Interviewer: The target is a DUF2997 domain-containing protein from Olivibacter, possibly just one domain of it.

Target sequence: MPSFEIEAIINGIPQKVTVKTEETTDGVPYYVCSIAGEQVSEIRNDIDDTWLQLWGNLDKQSVKSIGEEIEKVHH

Starting antibody Fv: VH: EVQLVQSGAEVKKPGSSVKVSCKASGYTFSNLVIHWVRQAPGQSLEWIGYINTGNGNTDYNQKFKNRATLTVDNPTNTAYMELSSLRSEDTAFYYCVNHRGRSDYWGQGTLVTVSS VL: DIQLTQSPSTLSASVGDRVTITCRASESINEDLILLITWFQQKPGKAPKLLMYALSILASGVPSRFSGSGSGTEFTLTISSLQPDDFATYYCQQDYYFLWSFGQGTKVEVK

A model of the two together, with the target as the first chain:
Amino acid sequence: MPSFEIEAIINGIPQKVTVKTEETTDGVPYYVCSIAGEQVSEIRNDIDDTWLQLWGNLDKQSVKSIGEEIEKVHH
Amino acid sequence: EVQLVQSGAEVKKPGSSVKVSCKASGYTFSNLVIHWVRQAPGQSLEWIGYINTGNGNTDYNQKFKNRATLTVDNPTNTAYMELSSLRSEDTAFYYCVNHRGRSDYWGQGTLVTVSS
Amino acid sequence: DIQLTQSPSTLSASVGDRVTITCRASESINEDLILLITWFQQKPGKAPKLLMYALSILASGVPSRFSGSGSGTEFTLTISSLQPDDFATYYCQQDYYFLWSFGQGTKVEVK
């Protein structure tokens, strides 16, 4: 799947995040997020426009920031 | 690659404190979230709390909030868990844990034995 | 907070069996919160090993005979054909922004 880059606020600091779309074993899509070549999180959009961290080290606000930037790329 | 290496086994008296260290190596990210988990012999896993090594933020399982203290020494990439007012039921293996991507990293565990 | 209860506590099985382990959550304080369940495998004398996370994502190196599913408050781990390496204790875990809770474990042992 294609990867793309966004700028998001991570722990209060603007950072370039590389985002790659992947799927679970049962076909549910999610986003793998890397900073400087290191994977920092995997996130998924929830039905209420919230973003869930599936696995990773980011706080809730950082996850929200990434999700909002992904939504901008969507269209 | 991240490796978590913990300090050695401890034997403690009731009422004392223990401080377990967890040294991270292979570190390529500026901060880690280090969780602490314990397991009494033959028993289930029990979460103690976490610390973010970059900013020092912590939170604790309410059961441990008044007795556990999580700290970090960034120059040595070492996290610490201190448990005070030890009781016999605190006898357990203590683990530090970090997860990154599709993997997790567990320390080898530190047996803390509390007996008179 | 959320309590996780696993069933069964102990399961006797033979190589080749289909094994299903259930993790049930108490009701969430926040009804908008979708529960994401992680599964760990632990063998005697060793630290737990990540098996599966976010309900159904396999950890690196975990064979495809392991699968997970669930929704609401009930979640399952399935081993489609049990292998000798799979005799172990399995724990479910919930992670909500670094706040963790564990199920009590399910021991899978030789019949």
């Amino acid at each position: 799947m294609p990867s793309f880059e966004i700028e998001a606020i991570i722990n209060g600091i603007p950072q370039k995040v590389t985002v790659k779309t992947e799927e679970t074993t049962d076909g549910v899509p999610y986003y793998v997020c890397s900073i400087a070549g290191e994977q920092v999180s995997e996130i998924r959009n929830d039905i209420d426009d919230t973003w869930l961290q599936l696995w990773g080290n980011l706080d809730k606000q950082s996850v929200k920031s990434i999700g909002e930037e992904i939504e901008k790329v969507h269209h | 690659e991240v490796q978590l290496v913990q300090s050695g086994a401890e034997v403690k008296k009731p009422g004392s404190s223990v401080k377990v260290s967890c040294k991270a190596s292979g570190y390529t990210f500026s901060n880690l979230v280090i969780h602490w988990v314990r397991q009494a012999p033959g028993q289930s896993l029990e979460w103690i709390g976490y610390i973010n090594t970059g900013n020092g933020n912590t939170d604790y399982n309410q059961k441990f909030k008044n007795r556990a203290t999580l700290t970090v020494d960034n120059p040595t990439n070492t996290a610490y868990m201190e448990l005070s007012s030890l009781r016999s039921e605190d006898t357990a293996f203590y683990y530090c844990v970090n997860h990154r991507g599709r993997s997790d990293y567990w320390g080898q565990g530190t047996l803390v034995t509390v007996s008179s | 907070d959320i309590q996780l209860t696993q069933s069964p506590s102990t399961l006797s099985a033979s190589v080749g069996d289909r094994v299903t382990i259930t993790c049930r959550a108490s009701e969430s304080i926040n009804e908008d919160l979708i529960l994401l369940i992680t599964w760990f495998q632990q063998k005697p004398g060793k630290a737990p090993k990540l098996l599966m996370y976010a309900l159904s994502i396999l950890a690196s190196g975990v064979p495809s005979r392991f699968s997970g599913s669930g929704s609401g408050t009930e979640f399952t781990l399935t081993i489609s054909s049990l292998q000798p390496d799979d005799f172990a204790t399995y724990y479910c875990q919930q992670d909500y922004y670094f706040l963790w809770s564990f199920g009590q474990g399910t021991k899978v042992e030789v019949k």

Designer: Every structure and outcome here is a computed prediction, with no binding measurements behind it.

Interviewer: Numbering each chain sequentially, what does VL L36E do?

Designer: It is inferior to the starting design by the score. This CDR-L1 leucine rests against target L54, and with glutamate the complex cannot be modelled with confidence. A charge is probably unwelcome against that nonpolar side chain.

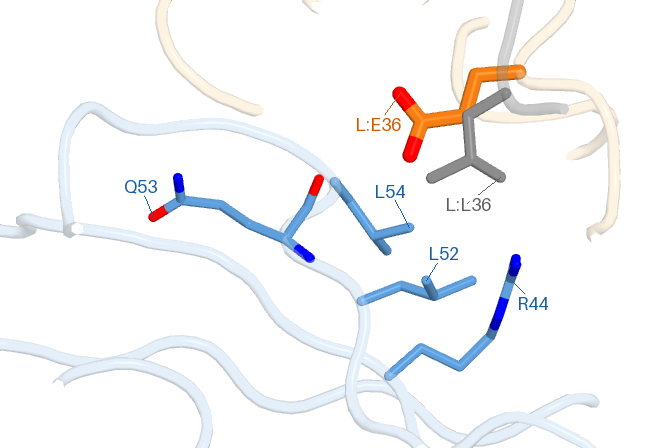
VL L36E near target L52 and L54, with the old side chain gray, the new one orange and target residues blue. Throughout, dashed lines are the polar contacts of just the one model drawn; the text follows the consensus of the predictions, so the two can differ.

Interviewer: What about VH R100N, in CDR-H3?

Designer: The score is about level, so the start remains the incumbent. Arginine packs against target E38 and forms a salt bridge with it, whereas asparagine only grazes target W55 and N57. A new hydrogen bond from VH N31 to target N11 may offset the loss.

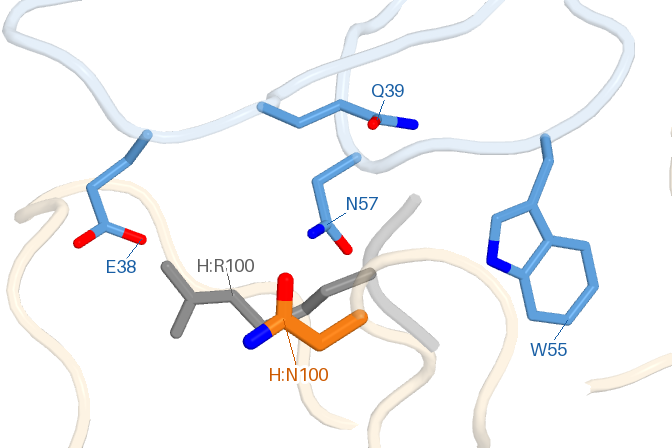
VH R100N with target E38, Q39, W55 and N57.

Interviewer: And its neighbor, VH H99R?

Designer: Far superior by the score, it becomes the incumbent. Histidine and arginine both lie against target W55, but the backbone of VH G101 now gains a hydrogen bond to target Q39. Arginine's long, positive side chain may suit the tryptophan ring and help settle the loop.

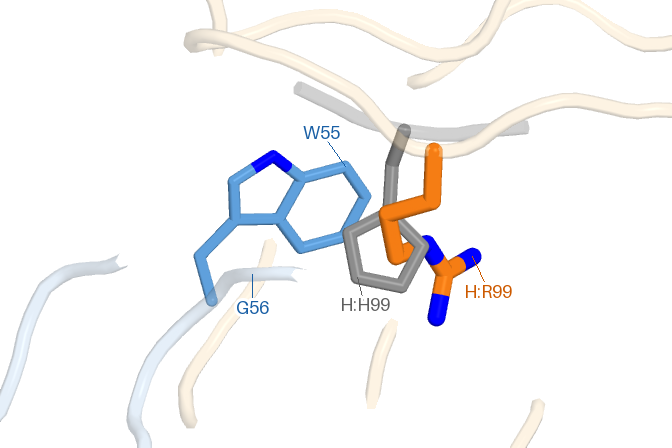
VH H99R beside target W55 and G56.

Interviewer: With R99 in place, how does VH R102S fare?

Designer: It makes no real difference to the score and is not kept. Arginine forms salt bridges with target E22 and E42, while serine merely brushes target Q39, E42 and W55. Those bridges seem to add little, perhaps because water competes for the charges.

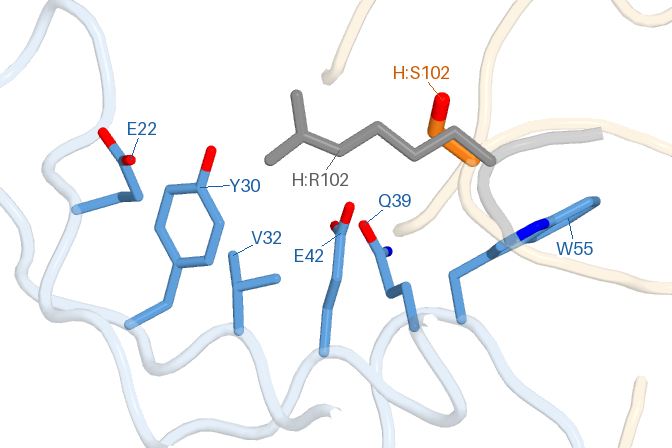
VH R102S among target residues including E22, Q39, E42 and W55.

Interviewer: What happens when VH R100N is made on this incumbent?

Designer: This time it is superior by the score and is carried forward. The salt bridge to target E38 gives way to a hydrogen bond between the backbone of N100 and target W55. VH G101 loses its own backbone bond to W55, VH R102 loses its salt bridges, and VL I34 gains packing against target D46. The loop appears to rearrange, and since the mutation was neutral before, its value seems to depend on R99.

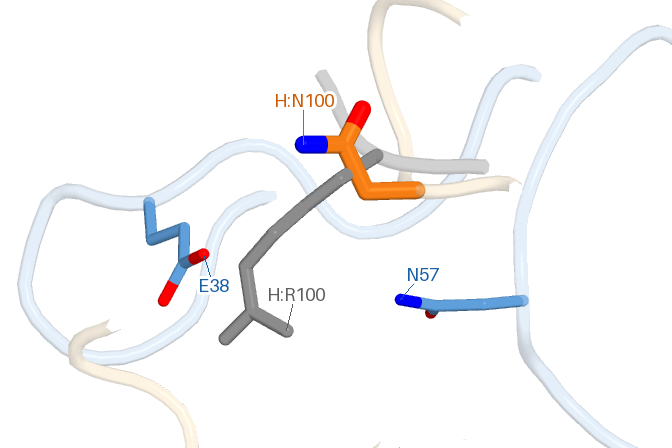
VH R100N in the R99 background, with target E38 and N57.

Interviewer: Back in CDR-L1, what comes of VL I37L?

Designer: The score hardly moves, and the incumbent stays. Neither isomer makes lasting contact with the target. VH F29 picks up packing against target E38, with no evident benefit.

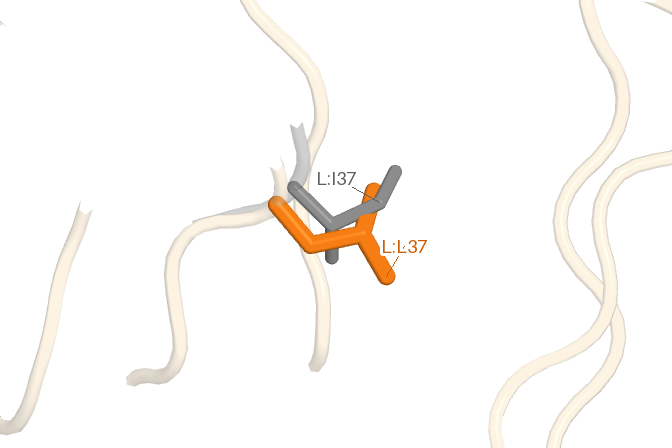
VL I37L, with no target residue close enough to draw.

Interviewer: How about VL F98D, in CDR-L3?

Designer: That variant is far inferior by the score. Phenylalanine covers the target loop of N57, L58 and D59, and aspartate keeps no stable contact. It lacks the ring's broad surface and may also be repelled by D59.

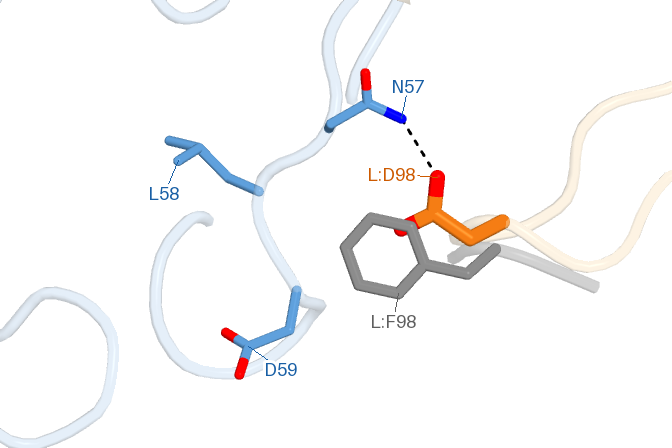
VL F98D beside target N57, L58 and D59.

Interviewer: And replacing an aspartate, with VH D104Y?

Designer: By the score, it too is far inferior. The CDR-H3 aspartate sits against target W55, and tyrosine leaves the binding arrangement uncertain. The ring may be too bulky, or the aspartate may support the loop's shape.

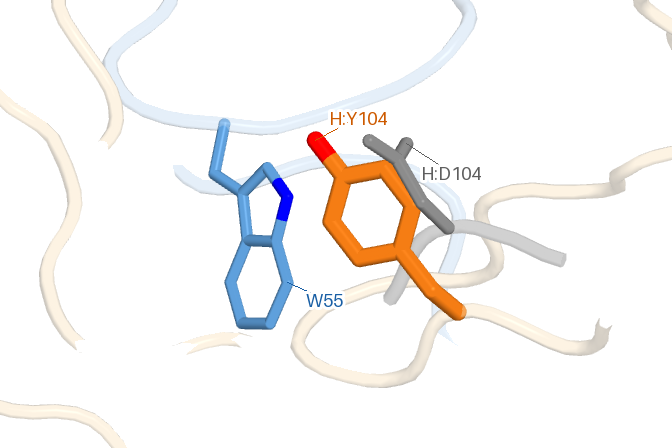
VH D104Y next to target W55.

Interviewer: What does the framework mutation VL Y53R do?

Designer: It gives a variant far inferior by the score. Tyrosine hydrogen-bonds to target E42 and packs against both E42 and W55. Arginine retains only the W55 contact, and VL I34 comes away from target D46. A complementary charge nearby does not guarantee a salt bridge, and tyrosine's shape probably matters more.

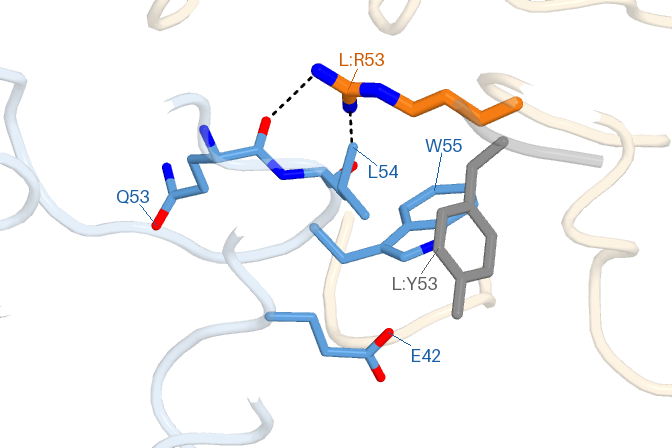
VL Y53R with target E42, Q53, L54 and W55.

Interviewer: How does the double mutation VH N31P/S103F turn out?

Designer: The pair is superior by the score, making it the new incumbent. Before and after, position 31 in CDR-H1 only skims target N11, and position 103 in CDR-H3 only skims target W55, so the contacts don't explain the gain. Proline might stiffen its loop, but neither mutation appears alone, and neither can be given the credit.

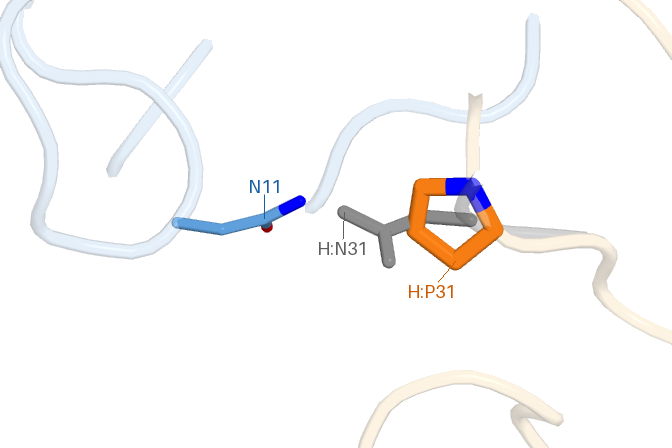
VH N31P near target N11.

Interviewer: What about VL I34N, in CDR-L1?

Designer: It is about even by the score, so isoleucine stays. Packing against target D46 and L52 is exchanged for a hydrogen bond to D46. This partly polar patch seems to accept either kind of contact.

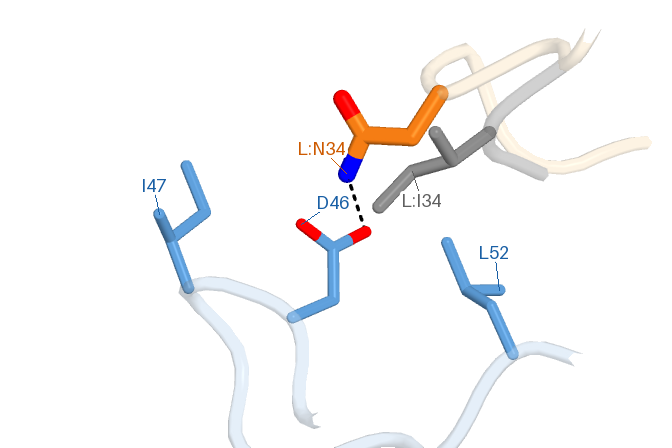
VL I34N with target D46, I47 and L52.

Interviewer: And VH N100V?

Designer: Valine is far inferior by the score. The backbone bond to target W55 disappears, and nothing steady replaces it at this position. VH G101 and R102 leave target Q39, bonding instead to target W55 and E22 respectively. VH V33 gains contact with target N57, while VL L36 loses target L52. Asparagine can adopt backbone angles that branched valine resists, which may explain the shift.

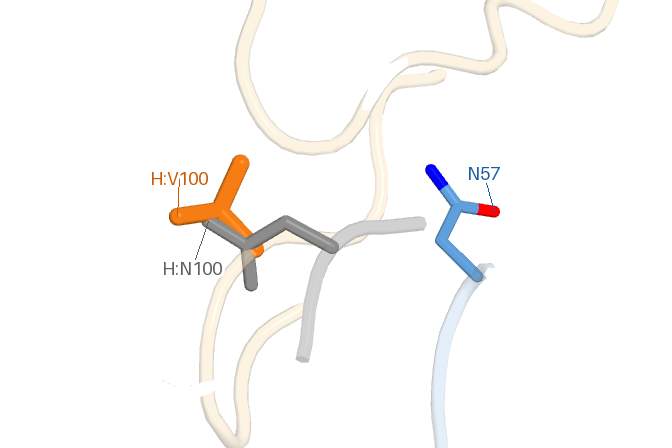
VH N100V near target N57.

Interviewer: What is the outcome of VH G101W/VL Y53W?

Designer: Together they are far inferior by the score. Glycine's backbone bonds to target Q39, and tyrosine engages target E42, L54 and W55. With both tryptophans, no reliable complex emerges. Crowding is plausible, though either mutation or both could be responsible.

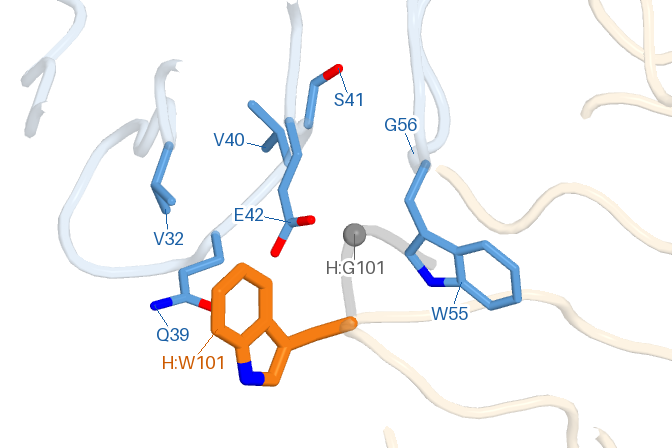
VH G101W among target residues including Q39, E42 and W55.

Interviewer: How does VH N100H compare?

Designer: The score marks it as far inferior to the incumbent. Histidine hydrogen-bonds to target E38 in place of the backbone bond to target W55. VH G101 again takes over W55, and VH R102 forms a salt bridge with target E42, but VL L36 and Y53 lose their packing on target L52 and L54 respectively. As with valine, the new contacts seem poor compensation for the loop arrangement asparagine allows.

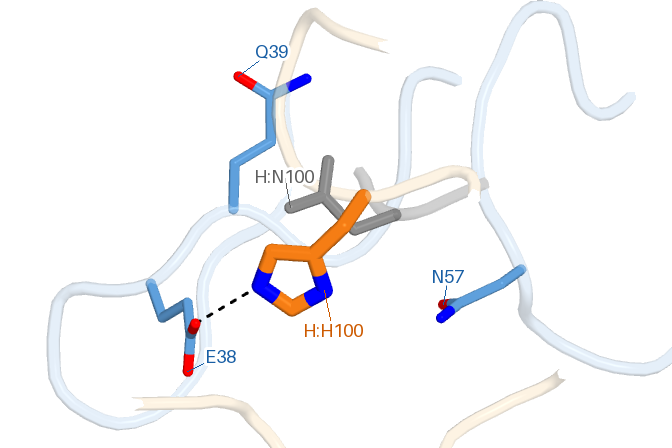
VH N100H with target E38, Q39 and N57.

Interviewer: And VL Y53V?

Designer: It ends up far inferior by the score. Valine still touches target W55, but gives up the hydrogen bond to target E42 and the packing against E42 and L54. As with arginine, W55 contact alone appears insufficient.

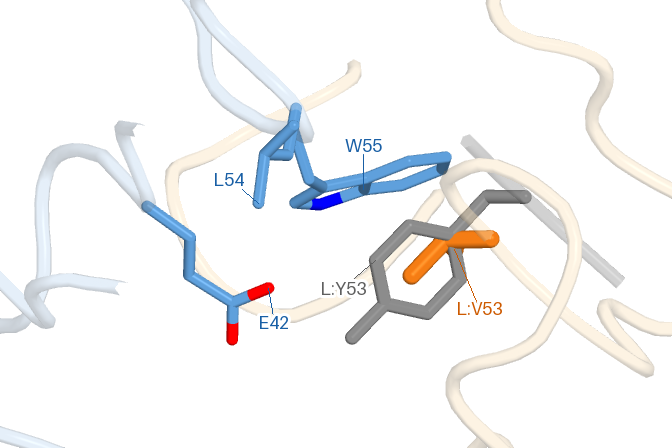
VL Y53V with target E42, L54 and W55.

Interviewer: Which design is best overall?

Designer: The one carrying VH N31P/H99R/R100N/S103F, with VL unchanged. It is far superior to the start by the score, and its interface is predicted with confidence.

Final sequences: VH: EVQLVQSGAEVKKPGSSVKVSCKASGYTFSPLVIHWVRQAPGQSLEWIGYINTGNGNTDYNQKFKNRATLTVDNPTNTAYMELSSLRSEDTAFYYCVNRNGRFDYWGQGTLVTVSS VL: DIQLTQSPSTLSASVGDRVTITCRASESINEDLILLITWFQQKPGKAPKLLMYALSILASGVPSRFSGSGSGTEFTLTISSLQPDDFATYYCQQDYYFLWSFGQGTKVEVK

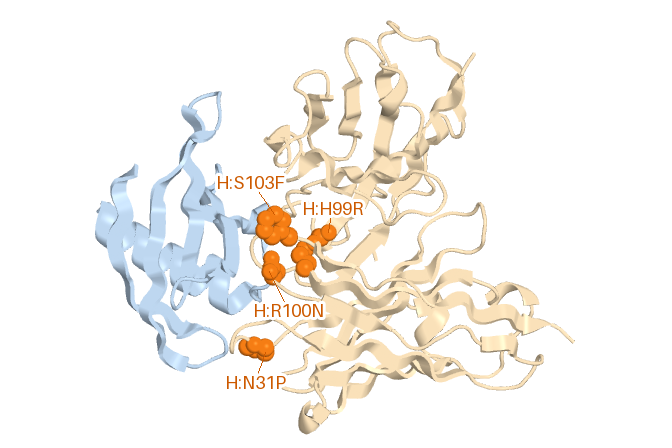
The final complex, with the target pale blue, the binder pale orange and the side chains that differ from the start as orange spheres.

Interviewer: What does this target want from a binder?

Designer: The predictions favor surrounding target W55 with VH R99 and D104 and VL L50 and Y53. In CDR-H3 they favor arginine at 99 and asparagine at 100, with the backbones of N100 and G101 bonding to target W55 and Q39. VH P31 and F103 are supported only as a pair.

In VL, they favor tyrosine at 53 to span target E42, L54 and W55, a nonpolar residue at 36 against target L52 and L54, and an aromatic at 98 over target N57 to D59. VL Y96 and Y97 near target K60, and VH T28 at target E38, also contribute contacts, though they are never varied. VH 102 and VL 34 and 37 tolerate the changes tried.

The predictions argue against acidic residues at VL 36 and 98, replacing VL Y53, tyrosine at VH 104, and valine or histidine at VH 100. They also give no reason to chase salt bridges with the target's glutamates at the expense of packing and backbone hydrogen bonds.